# An antibody Fv at the surface of a cupin barrel protein

The target is Cupin 2 conserved barrel domain-containing protein, from Bacteria candidate phyla.

Target sequence: MPYKLTKNTDVPKADKFGISLAVYSDIGDCGFVIVETQTGHNQEFYDVASTYHYIVLEGNGSFFLDDEEVPVEKGDHVSILPNTRIYYQGKMKLVLITNPAWKAENEVETKPTVW

Starting Fv, numbered sequentially along each chain: VH: EVQLVQSGPELKKPGASVKVSCKASGYDFTRGVMNWVRQAPGQGLEWMGWIDTEDGEPTYADDFKGRFVFSLDTSVSTAYLQISSLKAEDTAVYYCERYGSNGNWGQGTLVTVSS VL: DIQVTQSPSSLSASVGDRVTITCITSTDTLGMLNWYQQKPGKVPKLLISGVSFLKPGVPSRFSGSGSGTDFTLTISSLQPEDVATYYCLQLSRSGWTFGQGTKVEIK

Here is the predicted structure of the unmutated complex.
Amino acid sequence: MPYKLTKNTDVPKADKFGISLAVYSDIGDCGFVIVETQTGHNQEFYDVASTYHYIVLEGNGSFFLDDEEVPVEKGDHVSILPNTRIYYQGKMKLVLITNPAWKAENEVETKPTVW
Amino acid sequence: EVQLVQSGPELKKPGASVKVSCKASGYDFTRGVMNWVRQAPGQGLEWMGWIDTEDGEPTYADDFKGRFVFSLDTSVSTAYLQISSLKAEDTAVYYCERYGSNGNWGQGTLVTVSS
Amino acid sequence: DIQVTQSPSSLSASVGDRVTITCITSTDTLGMLNWYQQKPGKVPKLLISGVSFLKPGVPSRFSGSGSGTDFTLTISSLQPEDVATYYCLQLSRSGWTFGQGTKVEIK
């Protein structure tokens, strides 16, 4: 097929580390995720291979990227190169695009980010 | 492949000191935290604290502030636990544990303190 | 101080039984709760991270659930190789707190 429709109702949902994920399967090179959170991503991590693109669909907050606070609001896009430590805080809805598509073996968790 | 290889068992007398090593391989040792966990014979797991491997800053659980010292030698990717003024109740298996998605544990180091 | 209480302290069940272990914390975990399995004479093994995320290689009969301060580890059909002590863990930047453990045996 030259295309793939994935209905949100068919998307596996997962909750972890203070975020809720809807992970879409894809026929291309990228991963696609809708993220929802009331408080943020409560675990710092980095990816050794993928560039992470976040778009803020709703809300506002801050990304902490190699410990630098980067405030964000609705409509903002942040691109994060591989090997950058990431966590974020805020009540937000995000699109996450990973290029190349996320693989579990490429993600490294470094520390908790809540007190 | 991630590995945490700990030093061998120790038999000590009360009042002595011991230094347990935990040598890491297969990942970037300087990006995260290394935990230390104690398990007395027949007892549960007890978190002792961690050391941030990026800056060498230790955090100790309340019951382990004093005679227990965490340190690093990043040139050989090794974390250390030193226990001074050993007491019989320090008899336990001591584990190092890498924070992260795989939950990598060292094989444990039995320290026996007897007169 | 954070307190983490598991129940029961031990249980004995038959092969095929559904086993439920509960973990109650004194503070909201904010989704930072893990489950570990320790078989006799072995090092602990991470089964579930972040309340419900089953680690690769862990059998699908294991599941985690809960929110806030109340959490559950479920073994849908107990197998002989599941004989172990199970620990929950609340983790934060201020420190980690293990539950006291739940010993699971086959009767």

Every structure and every effect on binding described here comes from computation, not from experiment.

## Contacts from CDR-L3, CDR-H1 and CDR-L1

The first variant is light R93→P, and its predicted binding is stronger than that of the starting design. Arginine lies along target P112 through W115 and forms a backbone hydrogen bond with V114. Proline gives up that bond and touches only T113 and W115, but its rigid ring may steady CDR-L3. Elsewhere, heavy E54 switches its salt bridge from target R85 to K111. This variant becomes the parent.

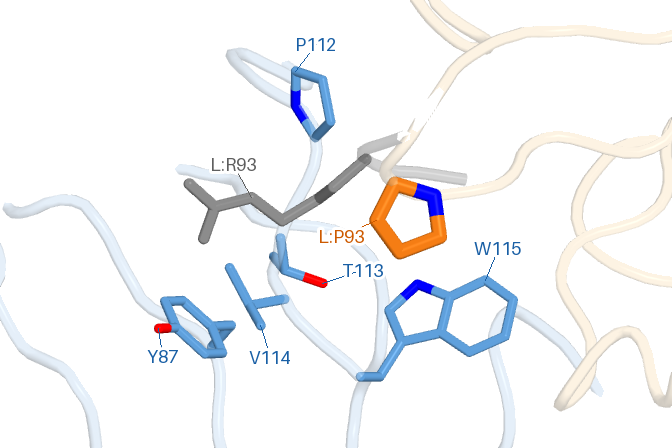
Light R93→P beside target P112 through W115, with the old side chain gray, the new one orange and target residues blue. Dashes in these pictures mark polar contacts in a single prediction; the description keeps to bonds found in a majority of the models.

Heavy R31→S weakens predicted binding. Arginine rests against target Y46 and hydrogen-bonds to the N83 backbone, despite the nearby positive charge of R85. Serine, probably too short to reach, makes no lasting contact. The pose shifts, and heavy D52 loses its salt bridge to target K111. The parent is kept.

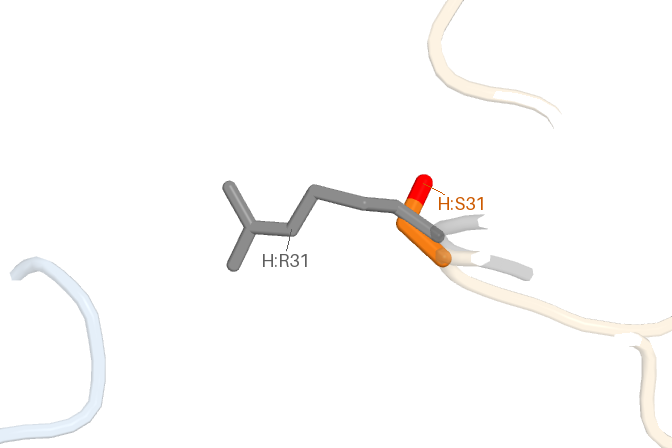
Heavy R31→S, with the old binder laid onto the new pose and no target residue near enough to draw.

With light T29→I in place, the target is predicted to be engaged better than by the parent. Both side chains only graze target W115, so local contacts do not explain the gain, although heavy S101 and light L91 now meet target F17. Isoleucine is carried forward.

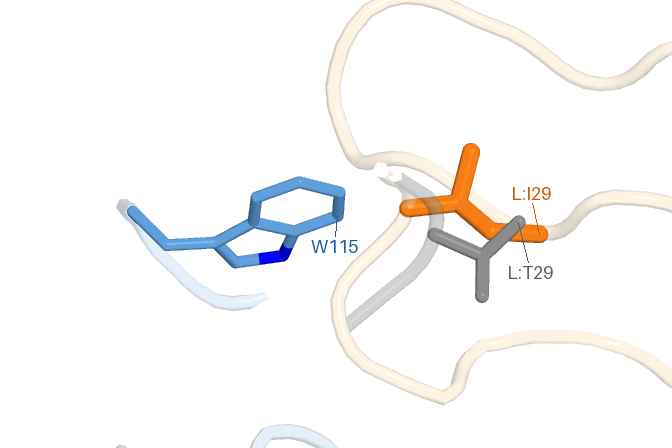
Light T29→I near target W115.

## The E109–K111 strand and the W115 rim

Swap in heavy Y99→V and the Fv is expected to bind more strongly. Tyrosine hydrogen-bonds to target Q43 and lies against Q43, T110, K111 and P112, whereas valine touches only E109. Fewer contacts need not mean a poorer fit: the smaller side chain may let CDR-H3 settle more easily beside the strand. Valine joins the parent.

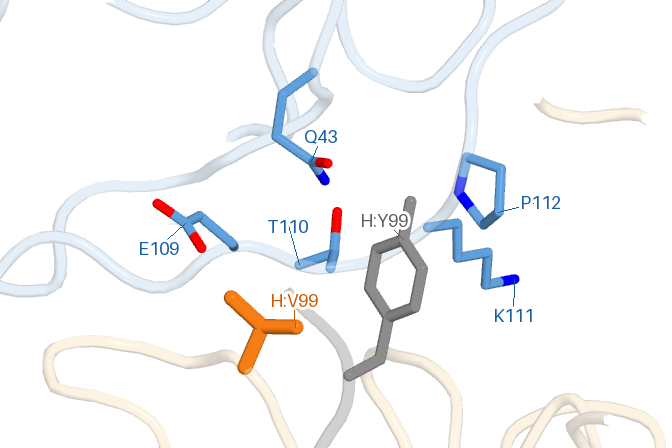
Heavy Y99→V with target Q43 and E109 through P112.

For heavy V33→L, predicted binding is much weaker than the parent's. With valine, this position forms a backbone hydrogen bond to target T110. Leucine presses on K111 instead, and the salt bridge from heavy E54 to that lysine disappears. The extra bulk seems to disturb close backbone pairing, and valine stays.

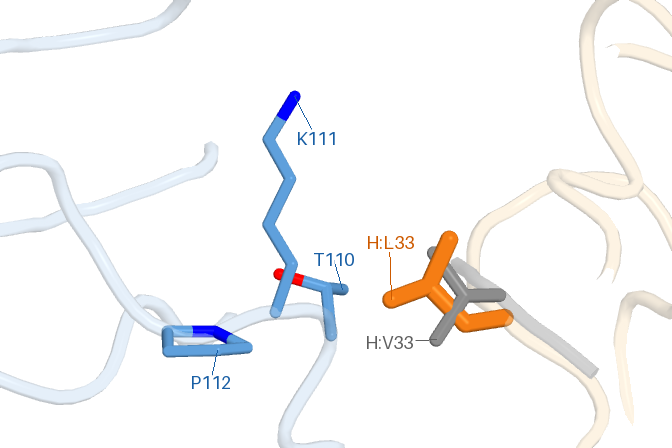
Heavy V33→L with target T110, K111 and P112.

Light I29→Y lowers predicted affinity. Like isoleucine, tyrosine only brushes target W115, so its ring finds no useful partner. The cost may be indirect, since light S52 and F53 lose their backbone hydrogen bonds to target D15. Isoleucine is retained.

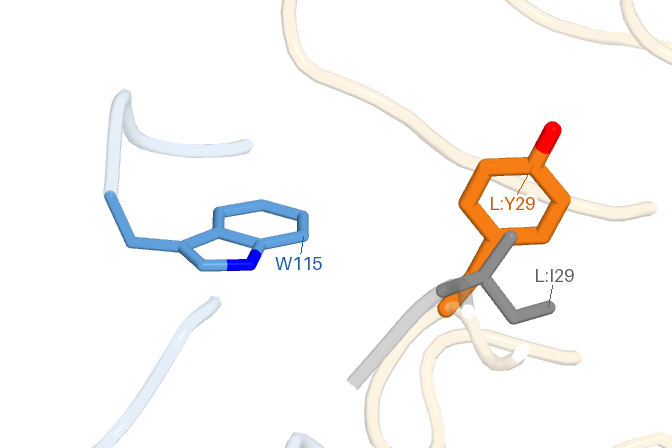
Light I29→Y near target W115.

With heavy G100→K, the modelled Fv engages the target far worse than the parent does. A lysine near target E109 might suggest a salt bridge, but none forms, and it skims E109 just as glycine does. Light L30 also loses its side-chain contact with target N42. These changes hardly explain so large a drop; CDR-H3 may need glycine's small size or backbone freedom. The parent stands.

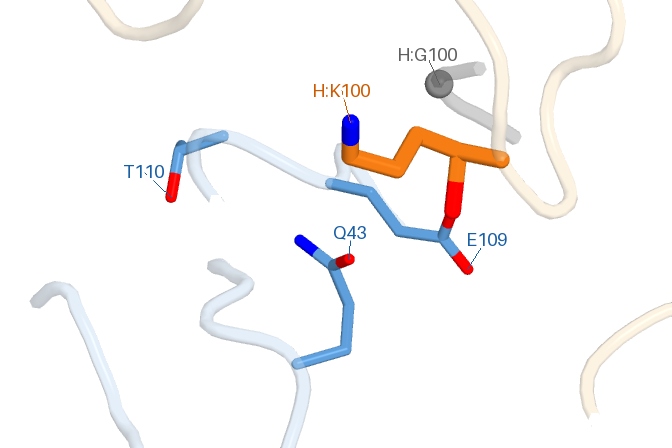
Heavy G100→K near target Q43, E109 and T110, with the old binder laid onto the new pose.

Introduce heavy V33→Y and the Fv becomes a much weaker predicted binder. Like leucine, tyrosine trades the backbone bond with target T110 for contact with K111. This time both heavy D52 and E54 lose their salt bridges to that lysine. Both larger residues thus point to crowding, and valine remains.

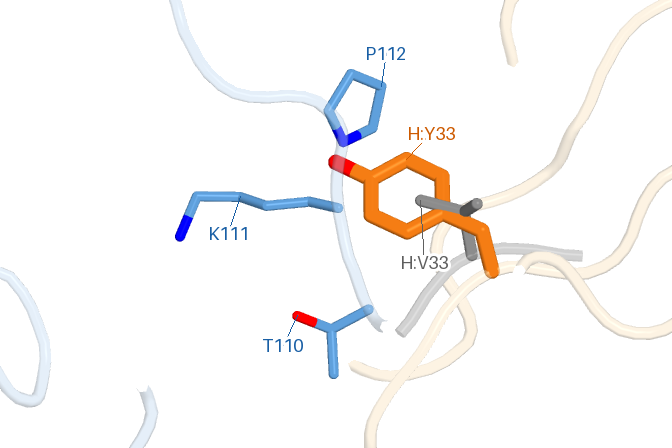
Heavy V33→Y with target T110, K111 and P112.

## The C-terminal tail and the D66 patch

The reversion light P93→R has weaker predicted binding than the parent. Arginine hydrogen-bonds to the backbone of target P112 and lies along P112, T113 and V114, but lacks proline's contact with W115. Proline is kept, having now been preferred over arginine in different backgrounds.

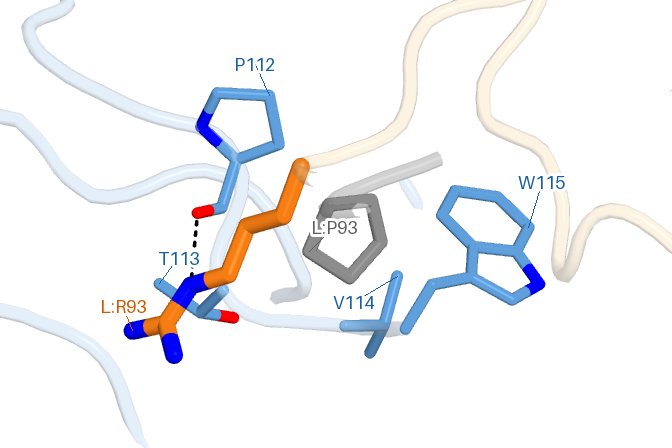
Light P93→R beside target P112 through W115.

Heavy R31→F sharply weakens predicted binding. In this parent, arginine forms a salt bridge with target D66 as well as contacting Y46 and the N83 backbone. Phenylalanine keeps only the Y46 contact. Both it and serine remove the like-charge pairing with target R85, yet both fare worse, suggesting that arginine's polar bonds outweigh that repulsion. Arginine stays.

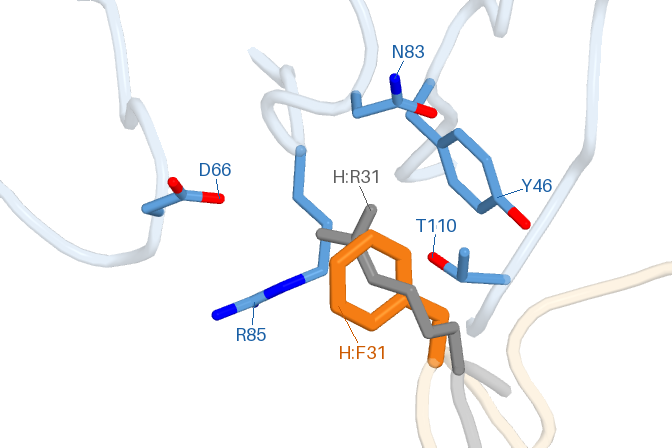
Heavy R31→F with target Y46, D66, N83, R85 and T110.

## The light-chain loops

With light I29→T restored, the target is predicted to be engaged about as well as by the parent. The faint touch on target W115 vanishes, while backbone hydrogen bonds elsewhere are both gained and lost. Isoleucine remains, but its earlier advantage looks uncertain or dependent on the surrounding sequence.

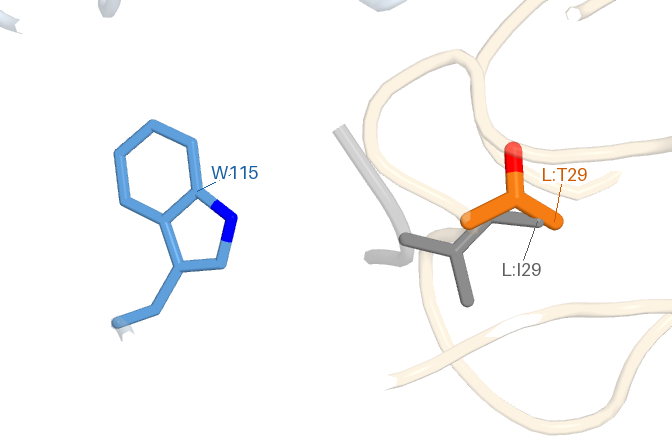
Light I29→T near target W115.

Swap in light S92→F and the Fv is expected to bind much like the parent. Serine and phenylalanine both sit against target W115. Light L30 and G31 gain backbone bonds to target G18 and F17, while light F53 loses one to D15, and such changes may cancel. Serine is retained.

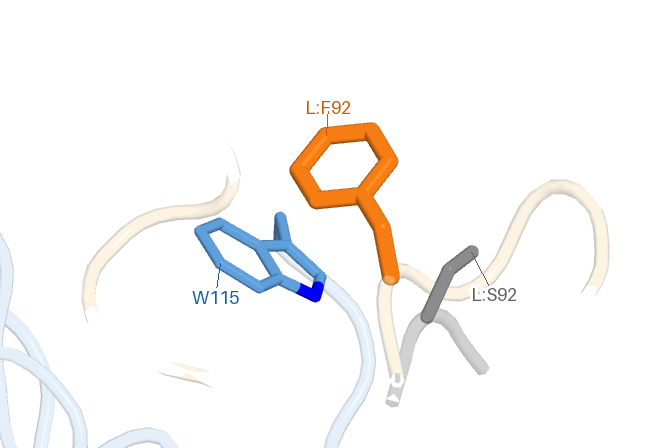
Light S92→F beside target W115.

For light S92→W, predicted binding falls below the parent's. Tryptophan fails to keep serine's contact with target W115, and light M32 loses touch with target Q43. Since phenylalanine is tolerated, the larger indole may exceed what this site accommodates. The parent is unchanged.

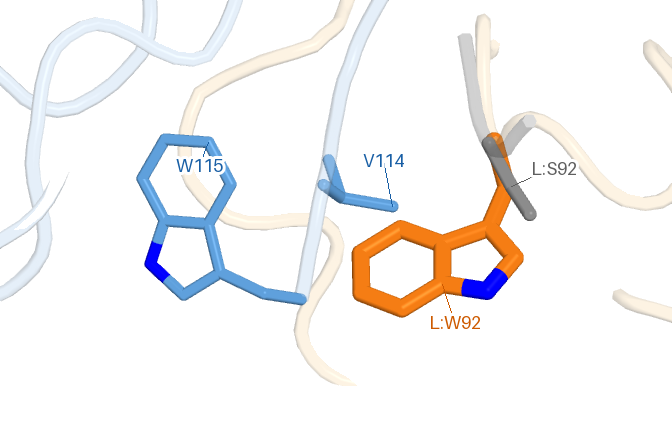
Light S92→W near target V114 and W115.

Light G50→R greatly weakens predicted binding. Glycine forms a backbone hydrogen bond with target F17. With arginine, no reliable binding arrangement emerges, so its contacts cannot be interpreted. Plausibly, such close backbone pairing leaves no room for a long side chain. Glycine stays.

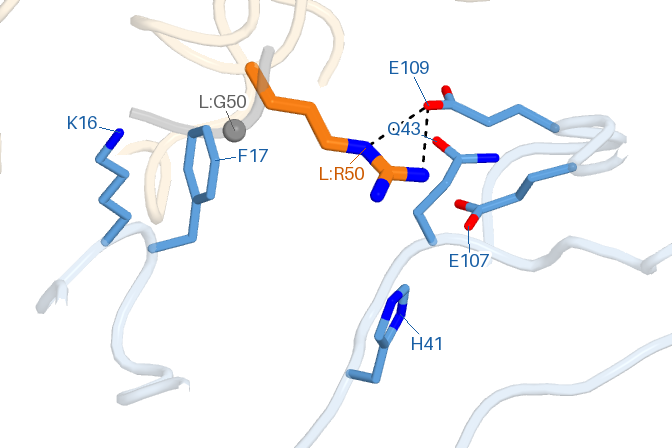
Light G50→R among target K16, F17, H41, Q43, E107 and E109.

With light P93→A, the modelled Fv engages the target worse than the parent does. Alanine touches target P112 and V114 in place of T113 and W115. Since both alanine and arginine fall short, the benefit probably comes from proline's ring, through its shape or rigidity. Proline is kept.

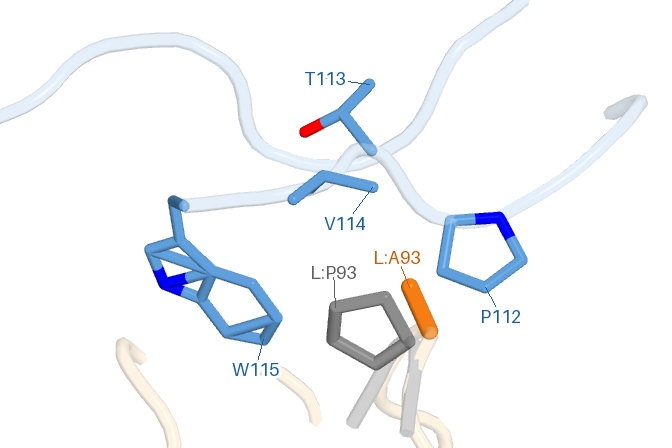
Light P93→A beside target P112 through W115.

## The interface as a whole

The best design carries light R93→P, light T29→I and heavy Y99→V. Its interface is modelled with confidence, and its predicted binding is far stronger than that of the starting Fv.

Final sequence: VH: EVQLVQSGPELKKPGASVKVSCKASGYDFTRGVMNWVRQAPGQGLEWMGWIDTEDGEPTYADDFKGRFVFSLDTSVSTAYLQISSLKAEDTAVYYCERVGSNGNWGQGTLVTVSS VL: DIQVTQSPSSLSASVGDRVTITCITSTDILGMLNWYQQKPGKVPKLLISGVSFLKPGVPSRFSGSGSGTDFTLTISSLQPEDVATYYCLQLSPSGWTFGQGTKVEIK

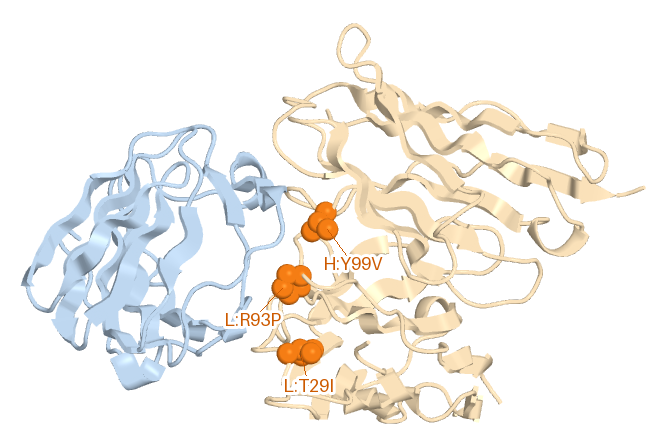
The final complex, with the target pale blue, the binder pale orange and the side chains that differ from the start as orange spheres.

On the heavy chain, the predictions favor arginine at 31, reaching target Y46, D66 and N83. Along the E109–K111 strand they favor compact residues: valine at heavy 33 and 99, and glycine at heavy 100. Acidic heavy D52 and E54 pair with target K111, and heavy W50 rests on P112, though these positions are not varied here.

On the light chain, they favor proline at 93 against target T113 and W115, and glycine at 50, where CDR-L2 runs backbone to backbone with target D15 and F17. Light L30 and M32, also unvaried, supply nonpolar contacts around target F17, N42, Q43 and W115. Light 29 accepts isoleucine or threonine, and light 92 accepts serine or phenylalanine.

The predictions disfavor tyrosine at light 29 and tryptophan at light 92. The steepest predicted losses come from replacing heavy R31 with phenylalanine and from enlarging heavy V33, heavy G100 or light G50, where the target appears to need a close approach by the binder's backbone.